Biochemist: The target is a DUF2384 domain-containing protein: MSDAEVYGLIVPRRTLAHRVANGQPLSKEESDKAIRVARIIAYAEVVFGEPERAWRWLRKAKRQFEGISPIEMLATETGARLVEELIAQIDDGIAA

The starting binder is a nanobody: EVQLVESGGGLVQAGGSLRLSCVASGITISDDYMAWYRQPPGNERDWVATIEGDSAKYADSVKGRFTVSRDNAKNTLYLQMNSLEPEDTATYYCWDIDDNIWGQGTLVTVSS

Predicted structure:
Amino acid sequence: MSDAEVYGLIVPRRTLAHRVANGQPLSKEESDKAIRVARIIAYAEVVFGEPERAWRWLRKAKRQFEGISPIEMLATETGARLVEELIAQIDDGIAA
Amino acid sequence: EVQLVESGGGLVQAGGSLRLSCVASGITISDDYMAWYRQPPGNERDWVATIEGDSAKYADSVKGRFTVSRDNAKNTLYLQMNSLEPEDTATYYCWDIDDNIWGQGTLVTVSS
Repeated sequence: MSDAEVYGLIVPRRTLAHRVANGQPLSKEESDKAIRVARIIAYAEVVFGEPERAWRWLRKAKRQFEGISPIEMLATETGARLVEELIAQIDDGIAA
Repeated sequence: EVQLVESGGGLVQAGGSLRLSCVASGITISDDYMAWYRQPPGNERDWVATIEGDSAKYADSVKGRFTVSRDNAKNTLYLQMNSLEPEDTATYYCWDIDDNIWGQGTLVTVSS
């Protein structure tokens, strides 16, 4: 996943341009969101066994998300929680 | 309603063959990350095989004997089981991993 894709999930395009122009770091809120997104992606990579498999899963629309992909769901805190719960359920199925 | 329904199980002699089917309704499973698991009597579920696209992986205990495939036109996943052994006796489940949906299972009994 490119830095641009990650930044698009965390920071509005207008805000990102402003920060680059002024040499500003992410806010605390933006940094906390980035850490949460990275953790969920890493969790998917562990559960699915390899990055390429995990990313195909993350990009594919899910019926339970009404046709929205897990990666799109990560844009909000609520969506991120639902994605993490689904990954955990899949992990439990593998372990069973 | 969304469901996976397995069929094709039954009683078969050791050395025999069976083909299991898993028919999906309420979702399209074409190109989904799918799996077969089995649960021997009195034991936990064991992984049998996974398939993603054209790429399949198998548990060591079934390699060379079992083949997973799918027919997208029929929205169906298959497990071809050859050279069956009594140790293959189990309830076989299909699992759509992408959407986390399990079937109800179909019983396979292999007699010696």

Structural biologist: Every structure and binding effect here is computed, not measured.

Biochemist: The first candidate is D99E in CDR3, numbering sequentially along each chain. The binder's D99 makes backbone hydrogen bonds with target R63 and Q64. Is the swap predicted to be beneficial, detrimental or neutral?

Structural biologist: Beneficial, so it becomes the best design so far. E99 keeps those bonds and also rests against target K62 and R63. The extra methylene probably lets it reach this basic loop while keeping a complementary charge.

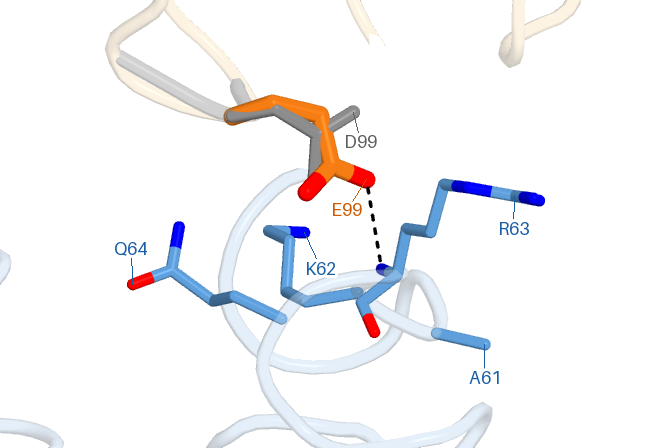
D99E is shown with the old side chain gray, the new one orange, and target A61, K62, R63 and Q64 blue. Throughout, dashed lines are the polar contacts of just the one model drawn; the description keeps to bonds found in a majority of the models.

Biochemist: D98I replaces an aspartate that forms a salt bridge with target K60, lies against target W57 and hydrogen-bonds to it through the backbone. Is it true that predicted binding is unaffected?

Structural biologist: No, it drops sharply, and no reliable bound structure emerges. Isoleucine cannot pair with lysine, so the lost charge is a likely cause.

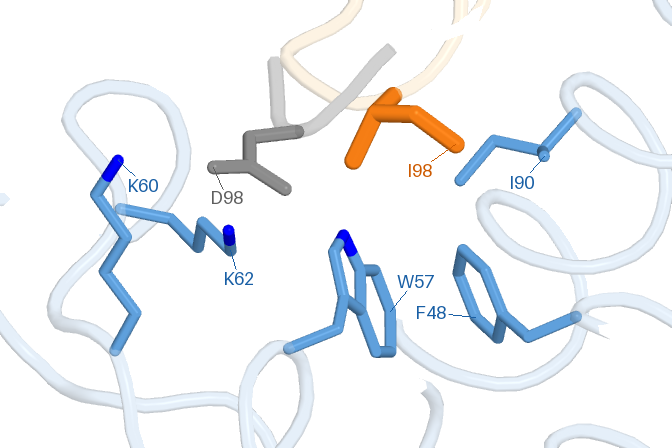
D98I is shown among target F48, W57, K60, K62 and I90.

Biochemist: The binder's I97 only grazes target F48, W57 and I90. Is I97N a predicted upgrade over the best design so far?

Structural biologist: No, it's a downgrade. N97 contacts target F48 and hydrogen-bonds to target R53, and binder D98 settles against target K60. However, binder Y33, W95 and D98 lose their packing with target F48, G93 and W57, respectively. A polar group in this greasy spot may unsettle its neighbours.

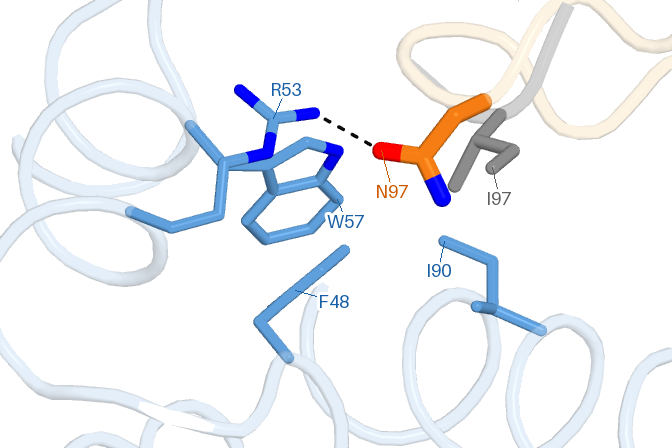
I97N appears beside target F48, R53, W57 and I90.

Biochemist: The binder's N100 sits against target L86 and I90 and hydrogen-bonds to target Q89. Would N100T be expected to bind better or worse?

Structural biologist: Much worse, with no dependable placement on the target. Threonine is polar too, but it is shorter and branches near the backbone, so it may not reach Q89.

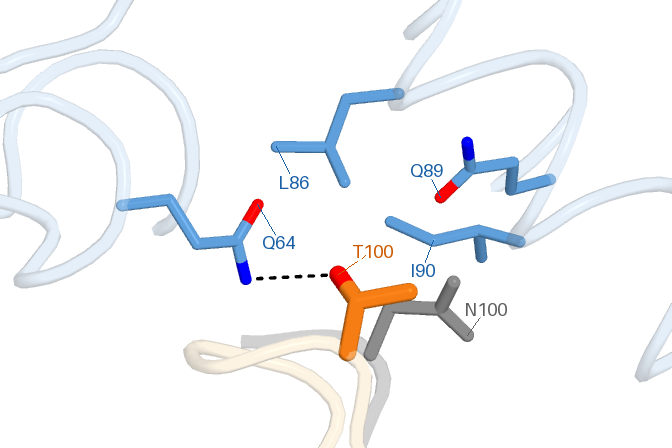
N100T is drawn with target Q64, L86, Q89 and I90.

Biochemist: N100I replaces that same asparagine beside target L86, Q89 and I90. Which label fits the prediction: beneficial, detrimental or neutral?

Structural biologist: Strongly detrimental, and again the binding mode is uncertain. Isoleucine might seem suited to hydrophobic neighbours, but the two swaps together suggest that asparagine's amide or shape matters more.

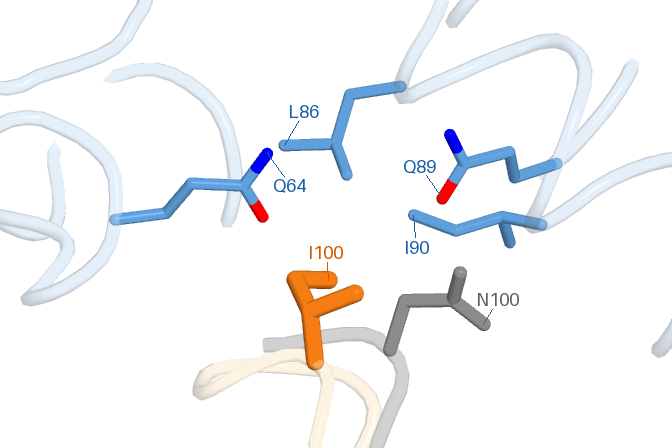
N100I is drawn with target Q64, L86, Q89 and I90.

Biochemist: E99Y changes the glutamate that lies along target K62 and R63 and hydrogen-bonds with R63 and Q64. Does modelled binding stay the same?

Structural biologist: No, it falls steeply, leaving no trustworthy complex to inspect. A bulky, neutral ring plausibly suits this positive loop less than a flexible acid does. E99 stays.

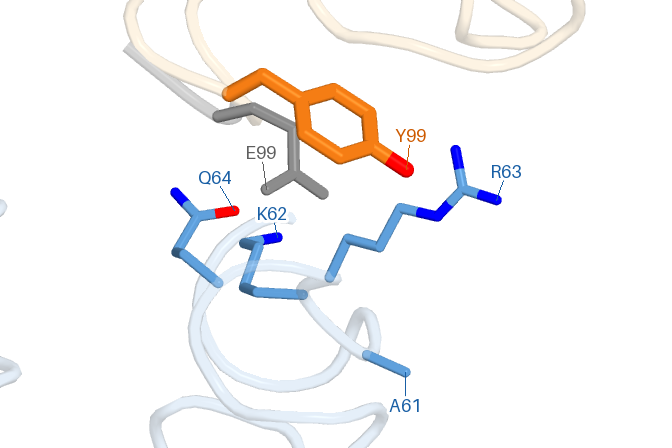
E99Y is shown by target A61, K62, R63 and Q64.

Biochemist: In CDR1, the backbone of D31 hydrogen-bonds to target K60. Is D31S an upgrade in predicted binding?

Structural biologist: No, it's a sideways move and isn't kept. S31 retains the backbone bond and adds a side-chain bond to K60, which may simply offset the loss of a negative charge near that lysine.

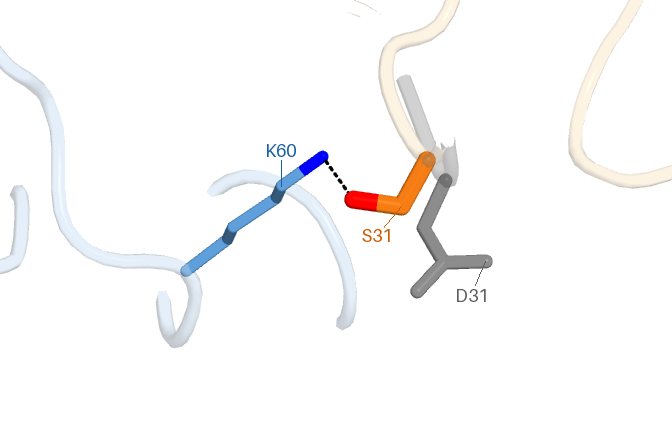
D31S appears next to target K60.

Biochemist: Also in CDR1, G26 uses its backbone to hydrogen-bond to target R63. Would G26V bind better or worse than the best design so far?

Structural biologist: Neither; the prediction is about the same, so glycine remains. V26 leans on R63 instead of hydrogen-bonding to it, apparently an even trade.

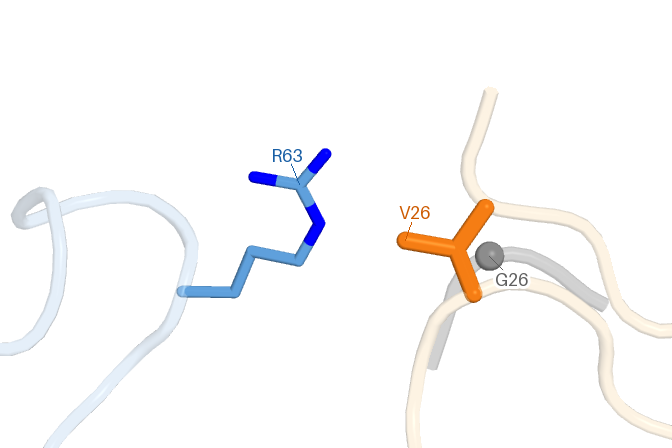
G26V appears next to target R63.

Biochemist: K57F replaces a CDR2 lysine that now only brushes target E50. Would you call its computed effect beneficial, detrimental or neutral?

Structural biologist: Beneficial, and it joins D99E in the best design so far. F57 makes no lasting contact with the target, so any explanation is indirect. Target R56 loses its salt bridge with binder E52, but gains one with binder D98, along with packing against Y33 and a hydrogen bond to the backbone of D31. That rearrangement may account for the gain.

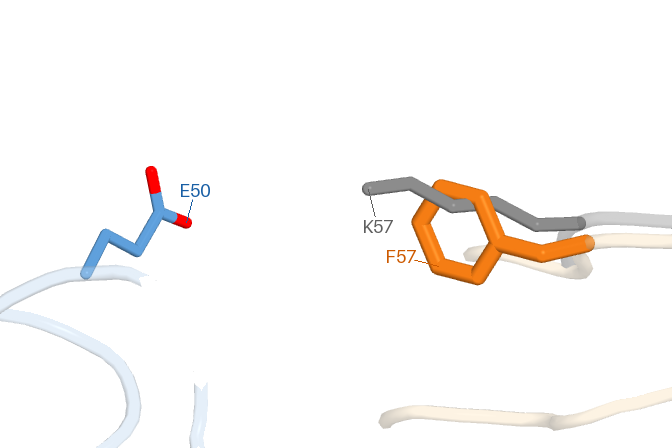
K57F is shown with target E50.

Biochemist: The next candidate combines Y33S, E52K and E99R. Binder Y33 touches target F48, R53 and R56, binder E52 forms a salt bridge with R53, and binder E99 holds the target's K62 to Q64 stretch. Is predicted binding unaffected?

Structural biologist: No, it drops greatly, and no convincing complex forms. Two acids turn basic opposite a positive surface and an aromatic ring disappears. Repulsion and lost packing are both plausible, but the swaps cannot be judged separately.

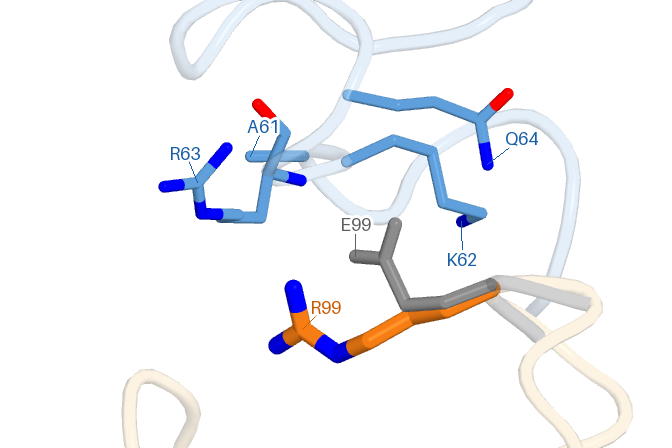
E99R, with the variant laid onto the earlier design's pose, is shown by target A61, K62, R63 and Q64.

Biochemist: E52F alone replaces the CDR2 glutamate that both touches target R53 and pairs with its charge. Is that an upgrade?

Structural biologist: No, it's a predicted downgrade. F52 still lies against R53 but cannot form the salt bridge. That loss seems to outweigh new contacts from binder Y33, I97 and D98 to the target's R53 backbone, I90 and K62, respectively.

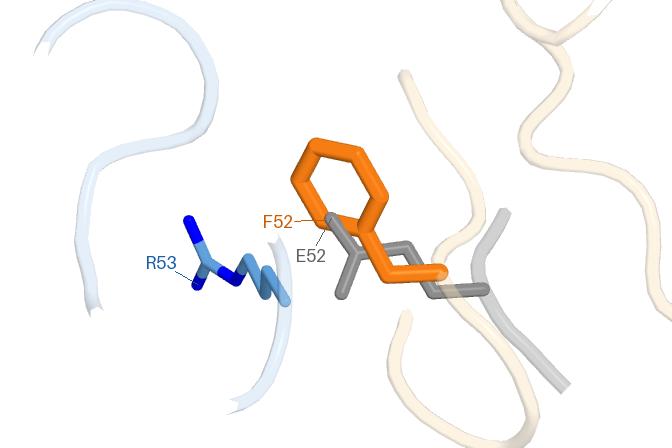
E52F is drawn beside target R53.

Biochemist: Now take Y33Q, D98K and E99W together. Binder Y33 contacts target F48, R53 and R56, D98 engages target R56, W57 and K60, and E99 follows target K62 to Q64. Is the modelled binding better or worse?

Structural biologist: Far worse, without a credible docking arrangement. A lysine at 98 would probably face like charges, though either of the other swaps could contribute.

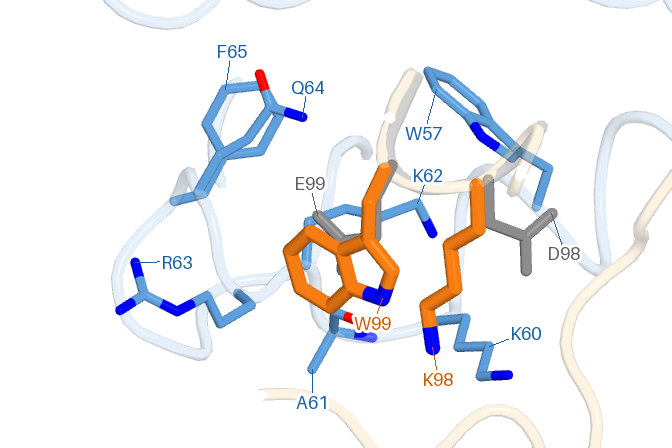
E99W and D98K, overlaid on the earlier design's pose, are shown with target W57 and K60 through F65.

Biochemist: D98N changes the aspartate that bridges to target R56 and K60 and sits against target W57. Beneficial, detrimental or neutral?

Structural biologist: Severely detrimental in the prediction. N98 keeps the packing and backbone bond with W57, but the salt bridges vanish. Binder D31 also loses its backbone bonds to R56 and K60, and binder I27 leaves target R63. Asparagine is nearly the same shape as aspartate, so this points to charge as the key property.

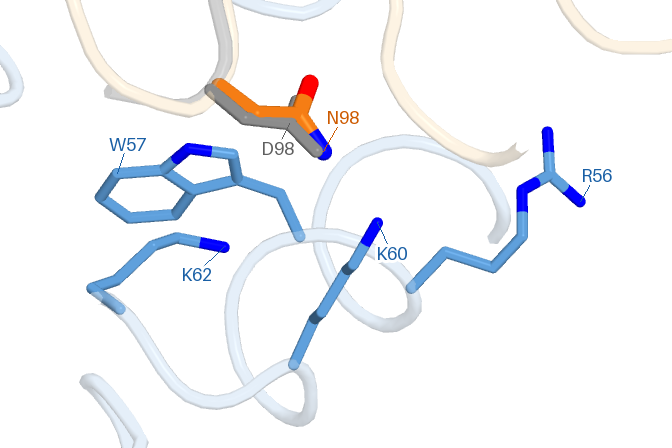
D98N appears among target R56, W57, K60 and K62.

Biochemist: D98Y puts a ring in place of that same partner of target R56, W57 and K60. Is it true that binding is unaffected?

Structural biologist: No, it is predicted to fall a long way. Y98 packs with target F48 and W57 and keeps the backbone bond, while binder E52 regains target R56. Yet the salt bridges from position 98 are gone, as are the same CDR1 contacts. Aromatic packing apparently cannot replace the charge.

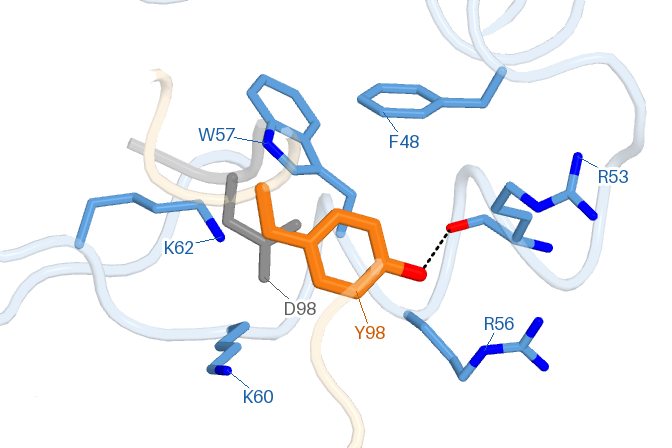
D98Y appears among target F48, R53, R56, W57, K60 and K62.

Biochemist: Another candidate carries E52F, D98L and E99D. The original acids meet target R53, the target's R56, W57 and K60 cluster, and its K62 to Q64 stretch, respectively. Is it an upgrade?

Structural biologist: No, it's a large predicted downgrade, with no well-defined interface. That fits the earlier results at these positions, although it doesn't reveal each swap's share.

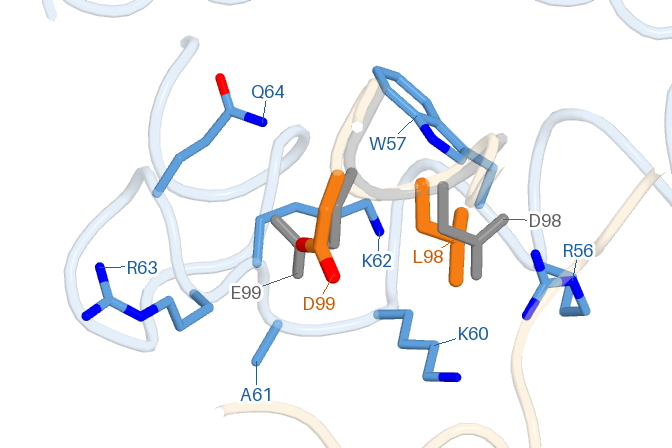
E99D and D98L, placed on the earlier design's pose, are shown with target R56, W57 and K60 through Q64.

Biochemist: E52Q turns the glutamate paired with target R53 into an amide. Would it bind better or worse than the best design so far?

Structural biologist: Much worse, as modelled. Q52 rests on target R56 instead of R53. Binder I97 and D98 gain packing with target I90 and K62, but D98 loses its backbone bond to target W57. Both neutral replacements at 52 give up the salt bridge; glutamine may fare worse because it also abandons R53 and disturbs CDR3.

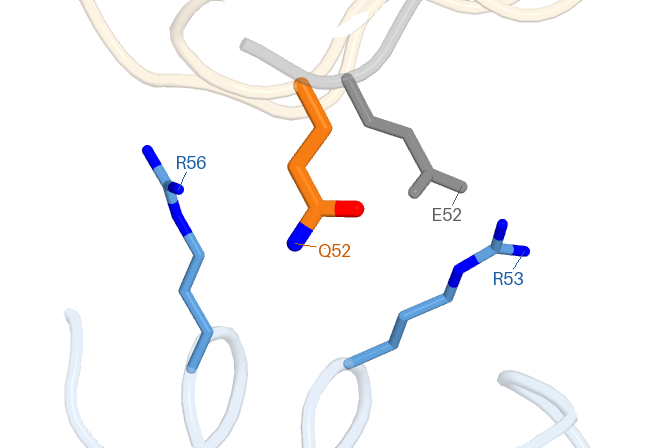
E52Q is drawn with target R53 and R56.

Biochemist: Consider D32Q, W95V and N100K. Binder D32 forms a salt bridge with target K60, W95 covers target I90, G93 and I94, and N100 hydrogen-bonds to target Q89. Is the set beneficial, detrimental or neutral?

Structural biologist: Heavily detrimental to predicted binding, and the nanobody finds no clear position. Losing an acid, shrinking a broad hydrophobic side chain and adding a positive charge could each hurt, but none is isolated here.

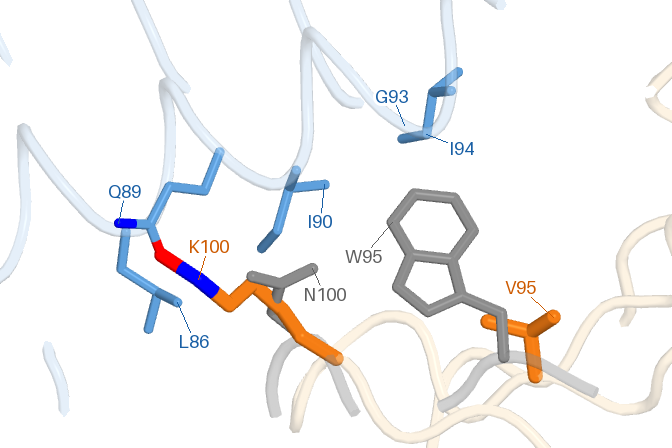
N100K and W95V are shown by target L86, Q89, I90, G93 and I94.

Biochemist: What about T28D, D31T and A56I? Binder T28 in CDR1 and A56 in CDR2 have no stable target contacts, while the D31 backbone bonds to target R56 and K60. Does predicted binding stay unchanged?

Structural biologist: No, it rises, and all three swaps are kept. T31 preserves those backbone bonds and adds a side-chain hydrogen bond to K60, while D28 and I56 make no persistent contact. The new bond may help, and D28 may restore the negative charge removed at 31, but no single swap can take the credit.

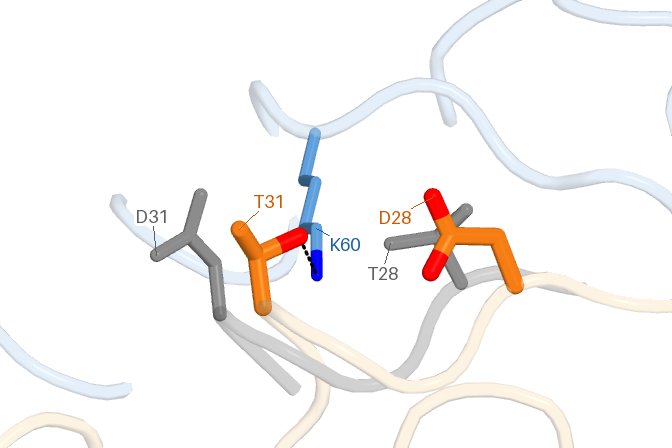
D31T and T28D are shown with target K60.

Biochemist: Which design is best overall?

Structural biologist: The one carrying T28D, D31T, A56I, K57F and D99E: EVQLVESGGGLVQAGGSLRLSCVASGIDISTDYMAWYRQPPGNERDWVATIEGDSIFYADSVKGRFTVSRDNAKNTLYLQMNSLEPEDTATYYCWDIDENIWGQGTLVTVSS

It is predicted to bind far better than the starting nanobody, and its interface is modelled with confidence.

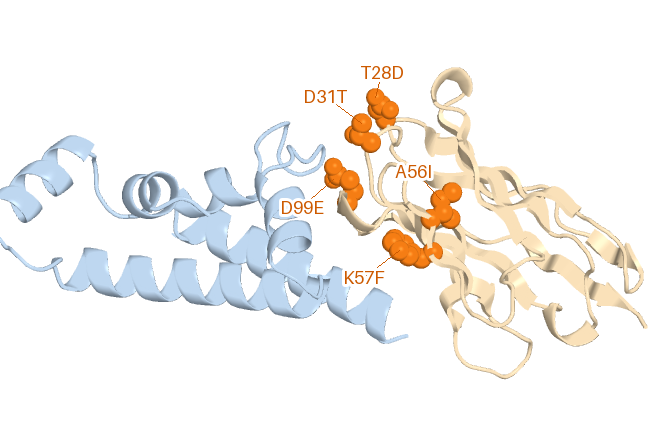
The whole final complex is shown with the target pale blue, the binder pale orange, and side chains that differ from the start as orange spheres.

Biochemist: So what does this target want from a binder?

Structural biologist: The predictions favor acids facing its arginines and lysines. The clearest case is binder D98, which pairs with target R56 and K60 while resting on W57. They also favor glutamate at 52 for target R53, and glutamate over aspartate at 99 for the target's K62 to Q64 loop. Binder D32 and T31 add polar contacts to target K60.

On the target's helix, binder N100 offers an amide to Q89, and binder W95 covers I90, G93 and I94. Binder Y33 lies against target R56. Both aromatics look worth keeping, though neither is swapped alone. Isoleucine is favored over asparagine at 97, and phenylalanine over lysine at 57.

The predictions argue against neutralizing the acids at 52, 98 and 99, even with a look-alike amide at 52 or 98, against threonine or isoleucine at 100, and probably against adding positive charge to this face. There appears to be more freedom at the margins, at binder positions 26, 28, 31, 56 and 57.